# An antibody Fv against a TusA family sulfurtransferase

A phenylalanine marks this site on a sulfurtransferase TusA family protein from Methylocystaceae. It sits on a strand just beyond a glycine-rich N-terminal segment, with a basic helix and a patch of mixed charges nearby.

Target sequence: MSRGCGFDLRGLRCPLPALKAKRALGRARTGEQIVVISDDPLAGIDVPNAAREAGGEIVSVEPDGAASRFTMRKPG

Starting Fv: VH: EVQLVESGGGLVQPGGSLRLSCAASEFTFSSYRMSWVRQAPGKGLEWVSVIDDTGRTYYADSVKGRFTISRDNSKNTLYLQMNSLRAEDTGVYYCARKERSPLDYWGQGTLVTVSS VL: DIQMTQSPSSLSASVGDRVTITCQASQDDGNNLNWYQQKPGKAPKLLIFDNDKLQTGVPSRFSASGSGTDFTFTISSLQPEDIATYYCHQGSIFTSTFGQGTRLEIK

All structures and binding effects here are computed, with none measured experimentally. Binder residues carry HC or LC for heavy or light chain and are numbered sequentially along each, without an antibody numbering scheme. Unprefixed residues belong to the target. Each variant is compared with the parent sequence, the best design up to that point.

## The N-terminal segment and adjoining strands

The first variant is LC Asn31→Thr/Phe94→Trp. LC Asn31 grazes Gly4, Gly6 and Phe7, while LC Phe94 rests against Met1, Cys5, Gly6 and Val35. Once these swaps are introduced, the Fv is predicted to become a far weaker binder, with no reliable pose. The larger indole may crowd the N-terminal segment, although the threonine could also be responsible.

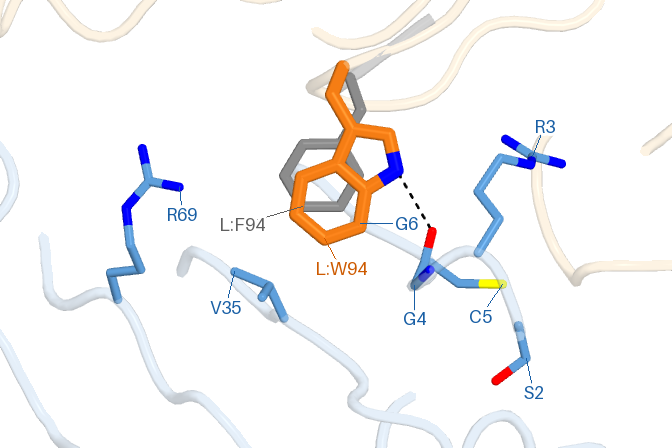
LC Phe94→Trp near Cys5, Gly6 and Val35, with the old side chain gray, the new one orange and target residues blue. In every panel, a dashed line is a polar contact in that particular model; the discussion ignores those that don't recur across predictions.

In HC Thr54→Tyr with LC Asp29→Thr/Ser92→Thr, the original residues lie against Asp64, against Gly4 and lightly on Gly6, respectively. This variant's affinity is estimated to be far below the parent's. Its placement is uncertain, but added bulk beside Asp64 and branching near the target's glycines are both plausible costs.

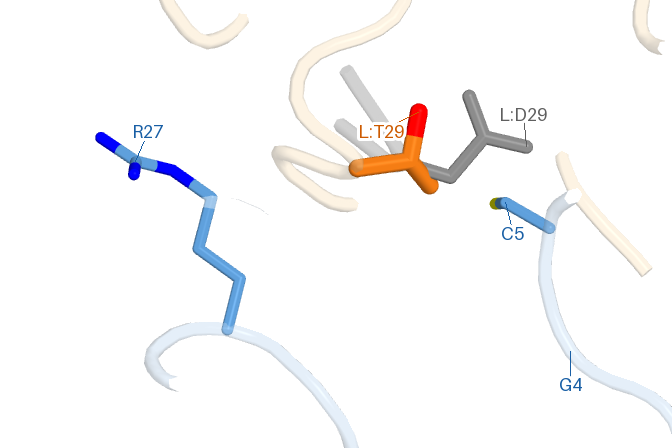
LC Asp29→Thr beside Gly4, Cys5 and Arg27.

Next is HC Arg100→Thr with LC Asp28→Arg/Ile93→Leu. HC Arg100 leans on Asp8 and hydrogen-bonds to the Arg10 backbone, and LC Asp28 brushes Arg27. LC Ile93 covers Gly6, Phe7, Asp8, Val35 and Ile37, with a backbone-to-backbone hydrogen bond to Gly6. What these swaps do is sharply reduce predicted binding, leaving no dependable complex. Threonine probably lacks arginine's reach, and the new arginine may repel Arg27.

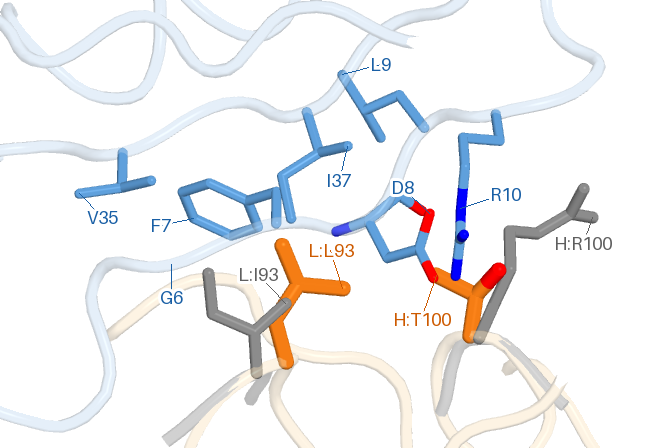
LC Ile93→Leu and HC Arg100→Thr overlaid on the parent's pose, near Phe7, Asp8, Arg10 and Ile37.

LC Asp29→Glu/Ile93→Leu changes the residue against Gly4 and the one spanning Phe7, Val35 and Ile37. With this pair in place, the modelled Fv binds about as tightly as before, and the parent sequence stays. LC Leu93 reproduces isoleucine's contacts, including the backbone bond, while LC Glu29 leaves Gly4 and only skims Phe7 and Arg27. This hydrophobic surface appears to accept either isomer, so leucine is an unlikely sole cause of the previous loss.

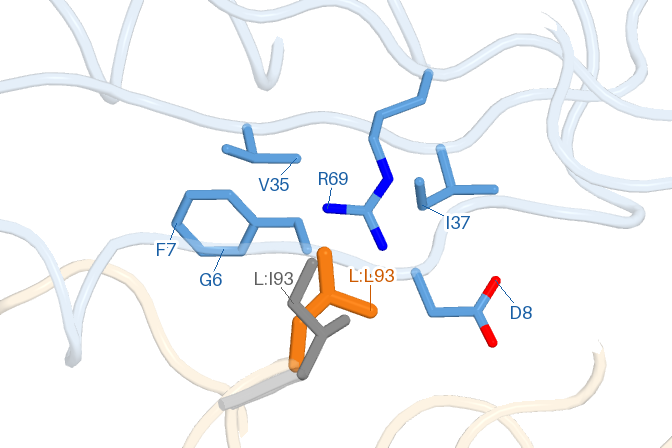
LC Ile93→Leu among Gly6, Phe7, Asp8, Val35 and Ile37.

## The charged patch and the strand face

HC Thr54→Ile with LC Asp29→Gln alters the contacts with Asp64 and Gly4. Estimated affinity falls far below that of the parent sequence, and no binding mode emerges with confidence. Isoleucine may be a poor neighbor for a carboxylate, while glutamine gives up a negative charge near the basic N-terminal segment and helix.

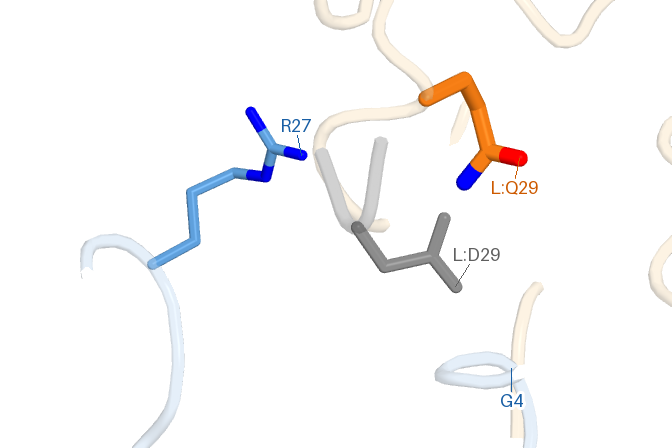
LC Asp29→Gln overlaid on the parent's pose, beside Gly4 and Arg27.

HC Thr54→Ser/Arg56→Tyr comes with LC Ile93→Phe. HC Thr54 touches Asp64, HC Arg56 forms salt bridges with Glu62 and Asp64 while lying against Arg69, and LC Ile93 covers the strand face. The effect is a steep drop in computed binding, without a trustworthy pose. Tyrosine cannot replace the salt bridges, and a rigid ring may fit poorly where an aliphatic chain sat.

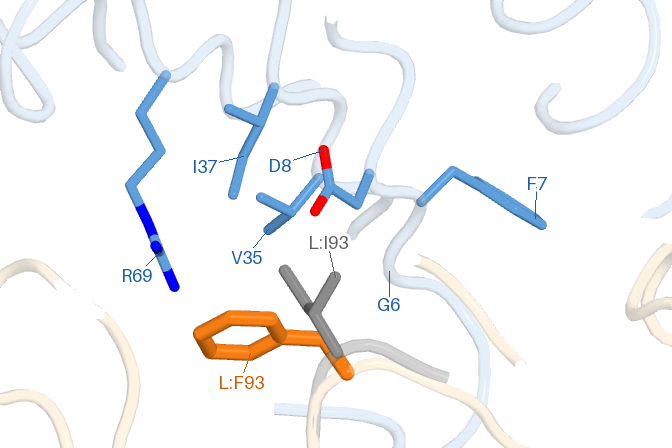
LC Ile93→Phe overlaid on the parent's pose, near Phe7, Val35 and Ile37.

LC Asn31→Glu/Ile93→Thr replaces a light contact with Gly4, Gly6 and Phe7 and the broad one reaching Val35 and Ile37. Once both are introduced, the Fv is expected to bind far more weakly, and its position is unresolved. Threonine would cover less hydrophobic surface, and glutamate might bury a charge beside Phe7.

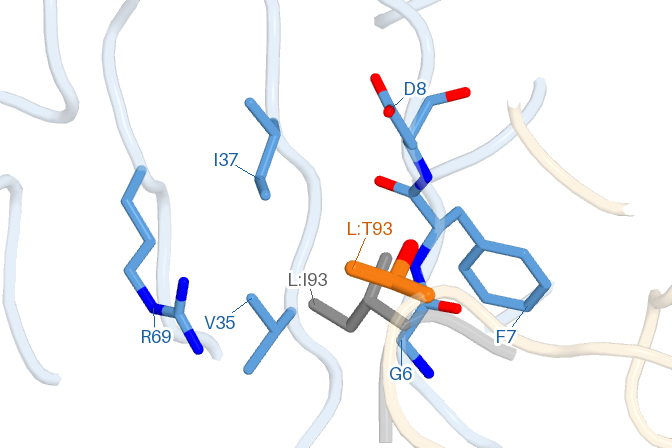
LC Ile93→Thr overlaid on the parent's pose, near Phe7, Val35 and Ile37.

## The helix and the rim of the site

In LC Gly30→Leu/Asn31→Gln, the glycine offers only a backbone hydrogen bond to Lys20, and the asparagine sits loosely by Gly4, Gly6 and Phe7. This variant's affinity is estimated to be higher than the parent's, and it becomes the parent sequence.

LC Leu30 keeps the Lys20 bond and nestles against Phe7, Arg23, Ala24 and Arg27. LC Gln31 lies on Phe7 and hydrogen-bonds to the Gly6 backbone, and LC Thr97 gains a hydrogen bond to Arg3. Leucine probably fills space between strand and helix, where arginine stems offer nonpolar surface, while glutamine reaches farther than asparagine. Their separate contributions are unknown.

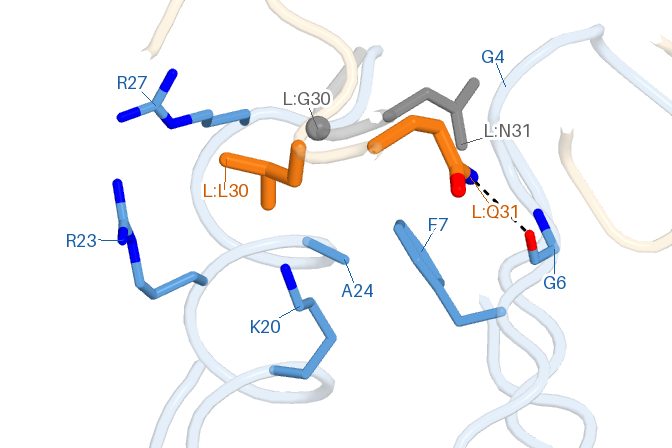
LC Gly30→Leu/Asn31→Gln with Gly6, Phe7, Lys20, Arg23, Ala24 and Arg27.

HC Asp53→Thr is paired with LC Thr95→Ser. The aspartate forms a salt bridge with Arg10 but sits near the like-charged Asp64, and LC Thr95 just reaches Arg3. What the pair does is reduce predicted binding, so it is dropped. HC Thr53 only grazes Arg10 and Asp64, LC Ser95 makes no lasting contact, and the bond from LC Thr97 to Arg3 disappears. Losing polar contacts at both ends without replacement may explain the decline.

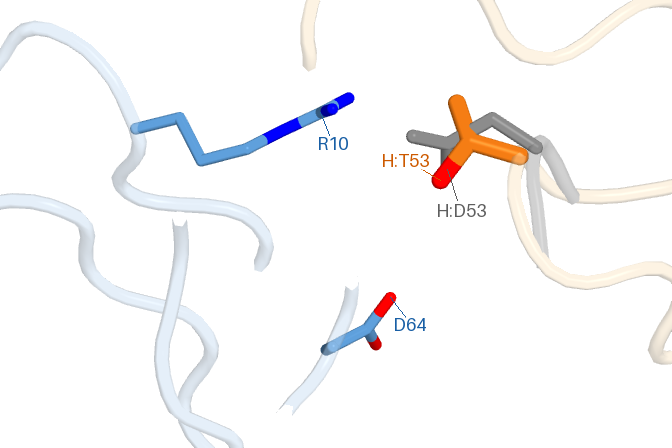
HC Asp53→Thr near Arg10 and Asp64.

HC Thr54→Ala with LC Asp28→Ser/Thr95→Ser shortens residues by Asp64, Arg27 and Arg3. In this parent, LC Asp28 lies against Arg27 and forms a salt bridge with it. With these swaps, the Fv is predicted to be a much weaker binder that lacks a credible pose. Removing the bridge is a plausible cause, possibly compounded by reduced packing at Asp64.

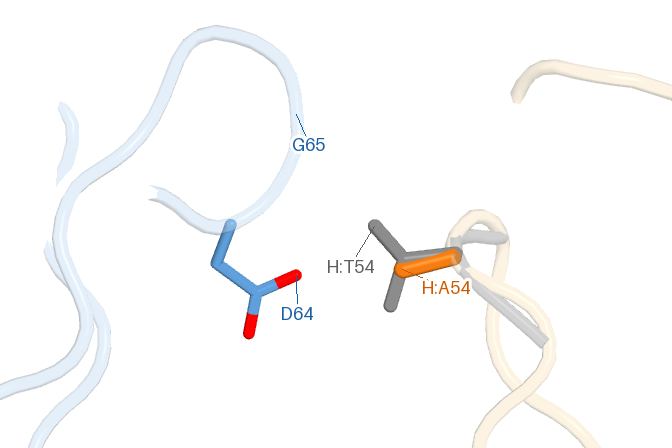
HC Thr54→Ala overlaid on the parent's pose, beside Asp64 and Gly65.

HC Arg56→Lys with LC Phe94→Ser changes the partner of Glu62 and Asp64 and the ring against Met1, Cys5, Gly6 and Val35. Affinity is estimated to be far lower than the parent's, with the docking left uncertain. Serine would leave that nonpolar patch uncovered. Lysine preserves the charge but may not reproduce arginine's flat contact with Arg69.

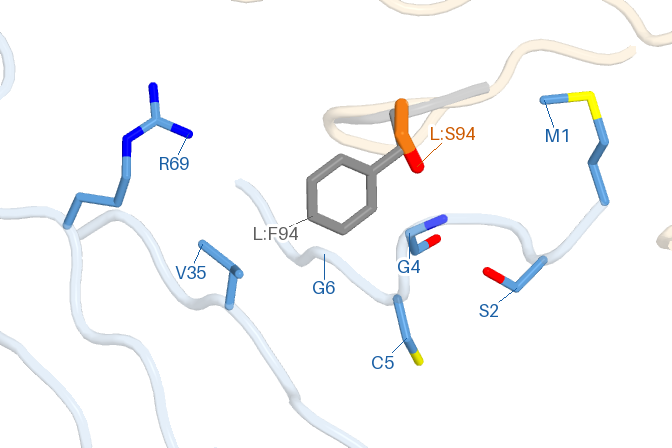
LC Phe94→Ser near Met1, Cys5, Gly6 and Val35.

Next comes HC Tyr58→Phe with LC Asp29→Glu/Ser96→Ala. HC Tyr58 hydrogen-bonds to Arg69, LC Asp29 rests on Gly4, and LC Ser96 has no persistent target contact. These swaps greatly reduce modelled binding and yield no convincing complex. The missing tyrosine hydroxyl is a natural suspect, since LC Glu29 was tolerated earlier, though in a different background.

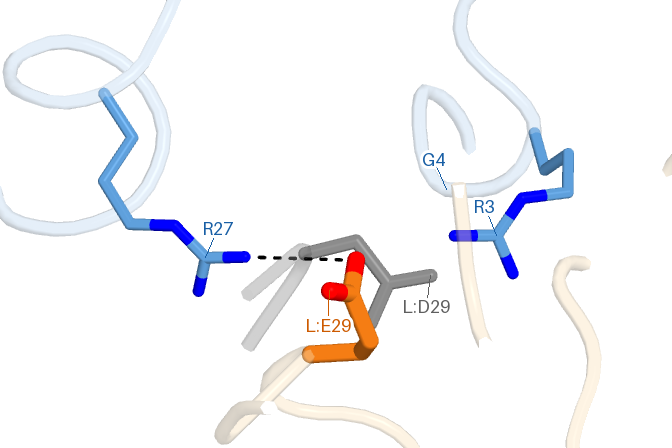
LC Asp29→Glu beside Arg3, Gly4 and Arg27.

## Around Phe7, Asp8 and the neighboring loops

HC Arg100→Leu is combined with LC Ile93→Leu. The arginine now lies against Asp8 and Leu9, and the isoleucine still spans the strand face. Once both leucines are introduced, the Fv is expected to bind far less tightly, with no settled pose. Because LC Leu93 was accommodated before, suspicion falls mainly on replacing a positive side chain beside Asp8.

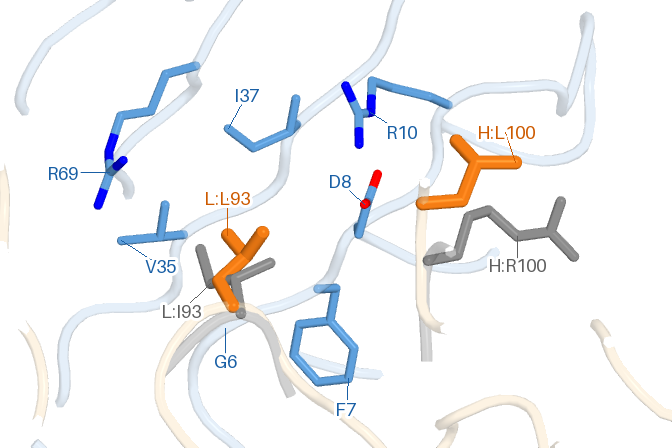
LC Ile93→Leu and HC Arg100→Leu near Phe7, Asp8, Arg10 and Ile37.

HC Tyr58→Glu with LC Ser92→Asn/Phe94→Met affects the Arg69 hydrogen bond, a faint Gly6 contact and the ring by Cys5 and Val35. This variant's estimated affinity is far below the parent's, and its orientation is unclear. Glutamate could pair with Arg69 in principle, but may be too short or too near the patch's acids. Methionine lacks phenylalanine's flat face.

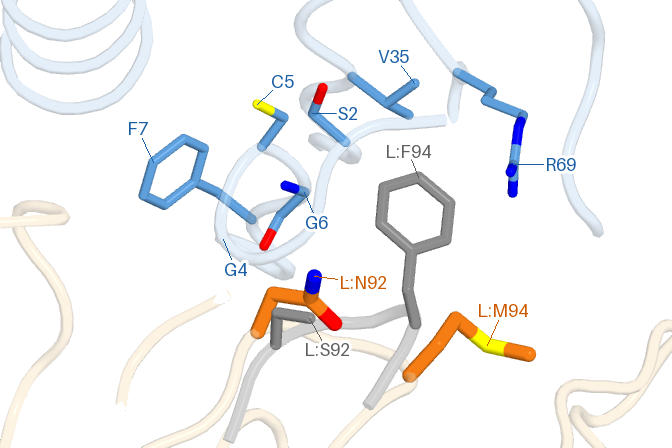
LC Ser92→Asn/Phe94→Met overlaid on the parent's pose, near Cys5, Gly6 and Val35.

HC Thr54→Gly with LC Leu30→Val trims the residue touching Asp64 and the one between Phe7 and the helix. The result is a large loss of predicted binding and no firm placement. Valine branches closer to the backbone and may not fit as leucine does, while glycine could loosen HC CDR2.

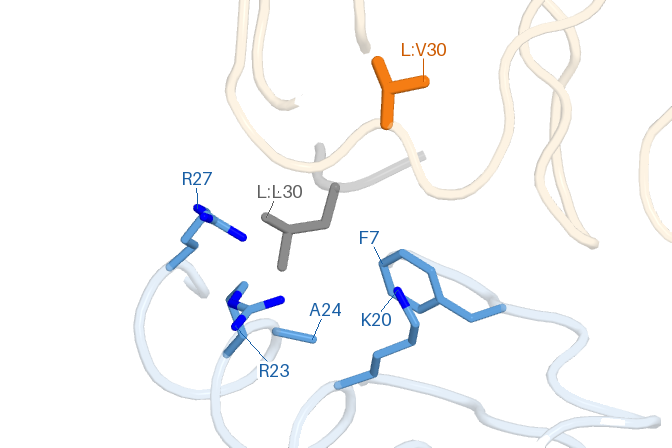
LC Leu30→Val with Phe7, Lys20, Arg23, Ala24 and Arg27.

LC Asp28→Pro/Leu30→His/Thr97→Ser changes the Arg27 salt bridge, the packing between Phe7 and the helix, and the Arg3 hydrogen bond. With these swaps, the modelled Fv becomes a far weaker binder whose pose cannot be trusted. Proline removes a charge and may distort the loop, and polar histidine may suit the space beside Phe7 poorly.

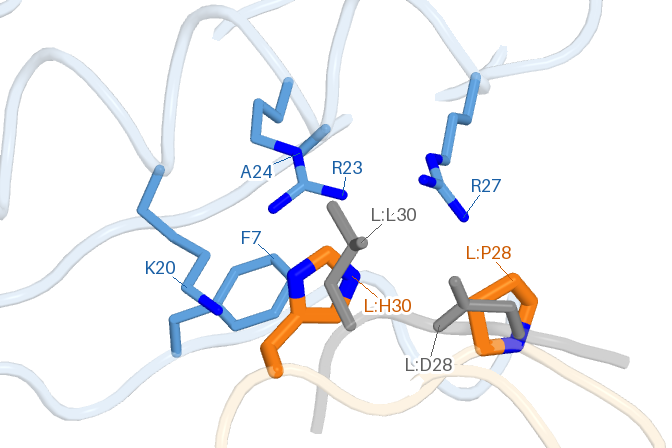
LC Asp28→Pro/Leu30→His overlaid on the parent's pose, near Phe7, Arg23, Ala24 and Arg27.

HC Arg100→His comes with LC Gln31→Asn/Ile93→Val. The original residues contact, in order, Asp8 and Leu9, Gly6 and Phe7, and the strand face out to Ile37. Affinity is estimated to be much lower than the parent's, with no well-defined complex. Each replacement is shorter, so the loops may lose reach in several places together.

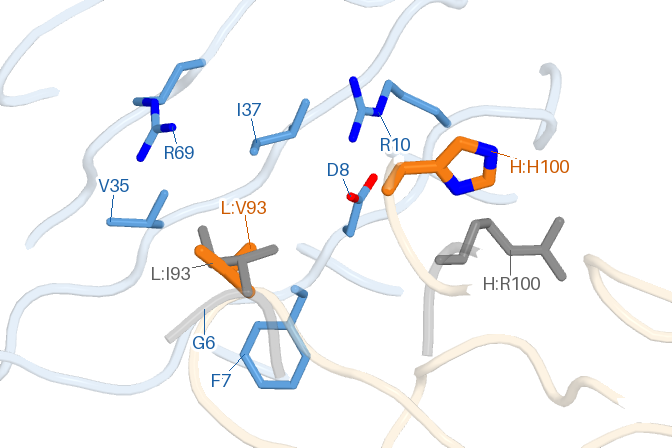
LC Ile93→Val and HC Arg100→His near Phe7, Asp8, Val35 and Ile37.

In HC Asp53→Thr/Gly55→Ser/Leu103→Phe, the aspartate pairs with Arg10 and lies near Asp64, while the other residues make no sustained target contact. What this combination does is boost predicted binding, and it is carried forward.

HC Thr53 now hydrogen-bonds to Asp64, turning a like-charge encounter into a favorable one. HC Ser55 and HC Phe103 still make no steady contact. The same threonine only grazed Asp64 in the earlier, weaker variant, so its value seems to depend on context. The accompanying swaps may reposition the loops, but the contacts do not establish this.

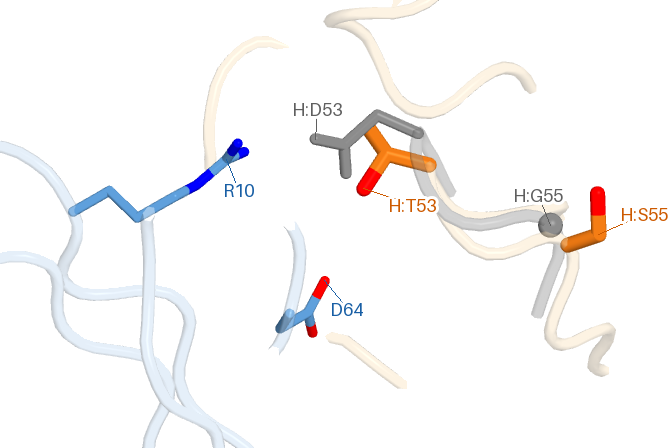
HC Asp53→Thr/Gly55→Ser near Arg10 and Asp64.

## The whole interface

The best design combines LC Gly30→Leu/Asn31→Gln with HC Asp53→Thr/Gly55→Ser/Leu103→Phe. It is predicted to bind far better than the starting Fv, with moderate confidence in the interface.

Final Fv: VH: EVQLVESGGGLVQPGGSLRLSCAASEFTFSSYRMSWVRQAPGKGLEWVSVIDTTSRTYYADSVKGRFTISRDNSKNTLYLQMNSLRAEDTGVYYCARKERSPFDYWGQGTLVTVSS VL: DIQMTQSPSSLSASVGDRVTITCQASQDDLQNLNWYQQKPGKAPKLLIFDNDKLQTGVPSRFSASGSGTDFTFTISSLQPEDIATYYCHQGSIFTSTFGQGTRLEIK

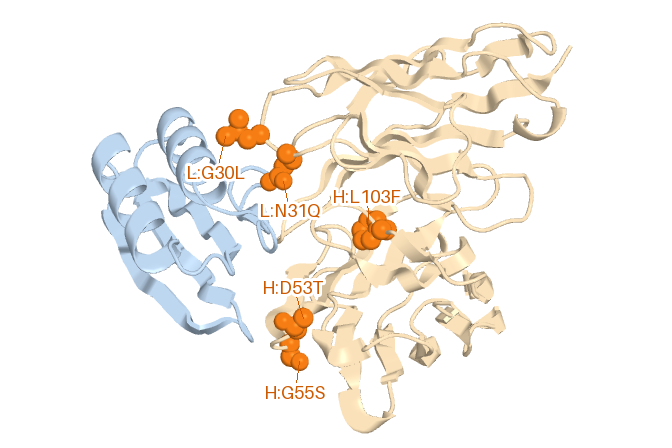
The final complex, with the target pale blue, the binder pale orange and side chains that differ from the start shown as orange spheres.

The predictions favor nonpolar coverage around Phe7: leucine at LC 30 against the helix, isoleucine or possibly leucine at LC 93 over Val35 and Ile37, and phenylalanine at LC 94 by Cys5. Glutamine at LC 31 adds hydrogen bonds to the Arg3 and Gly6 backbone. Arg3 also takes a salt bridge from LC Asp29 and hydrogen bonds from LC Gln90, LC Ser92 and LC Thr97.

On the heavy chain, the modelled interface favors arginines at HC 33 and HC 100 beside Asp8, and at HC 56 facing Glu62. HC Tyr58 supplies a hydroxyl for Arg69, and HC Thr53 supplies one for Asp64 when accompanied by HC Ser55 and HC Phe103.

The predictions argue against resizing the hydrophobic side chains, replacing HC Arg56, HC Tyr58 or HC Arg100, or removing the acids at LC 28 and LC 29. Every variant altering HC Thr54 also fares badly. All these cautions come from combined swaps, so they identify positions to protect without establishing the cost of any one change.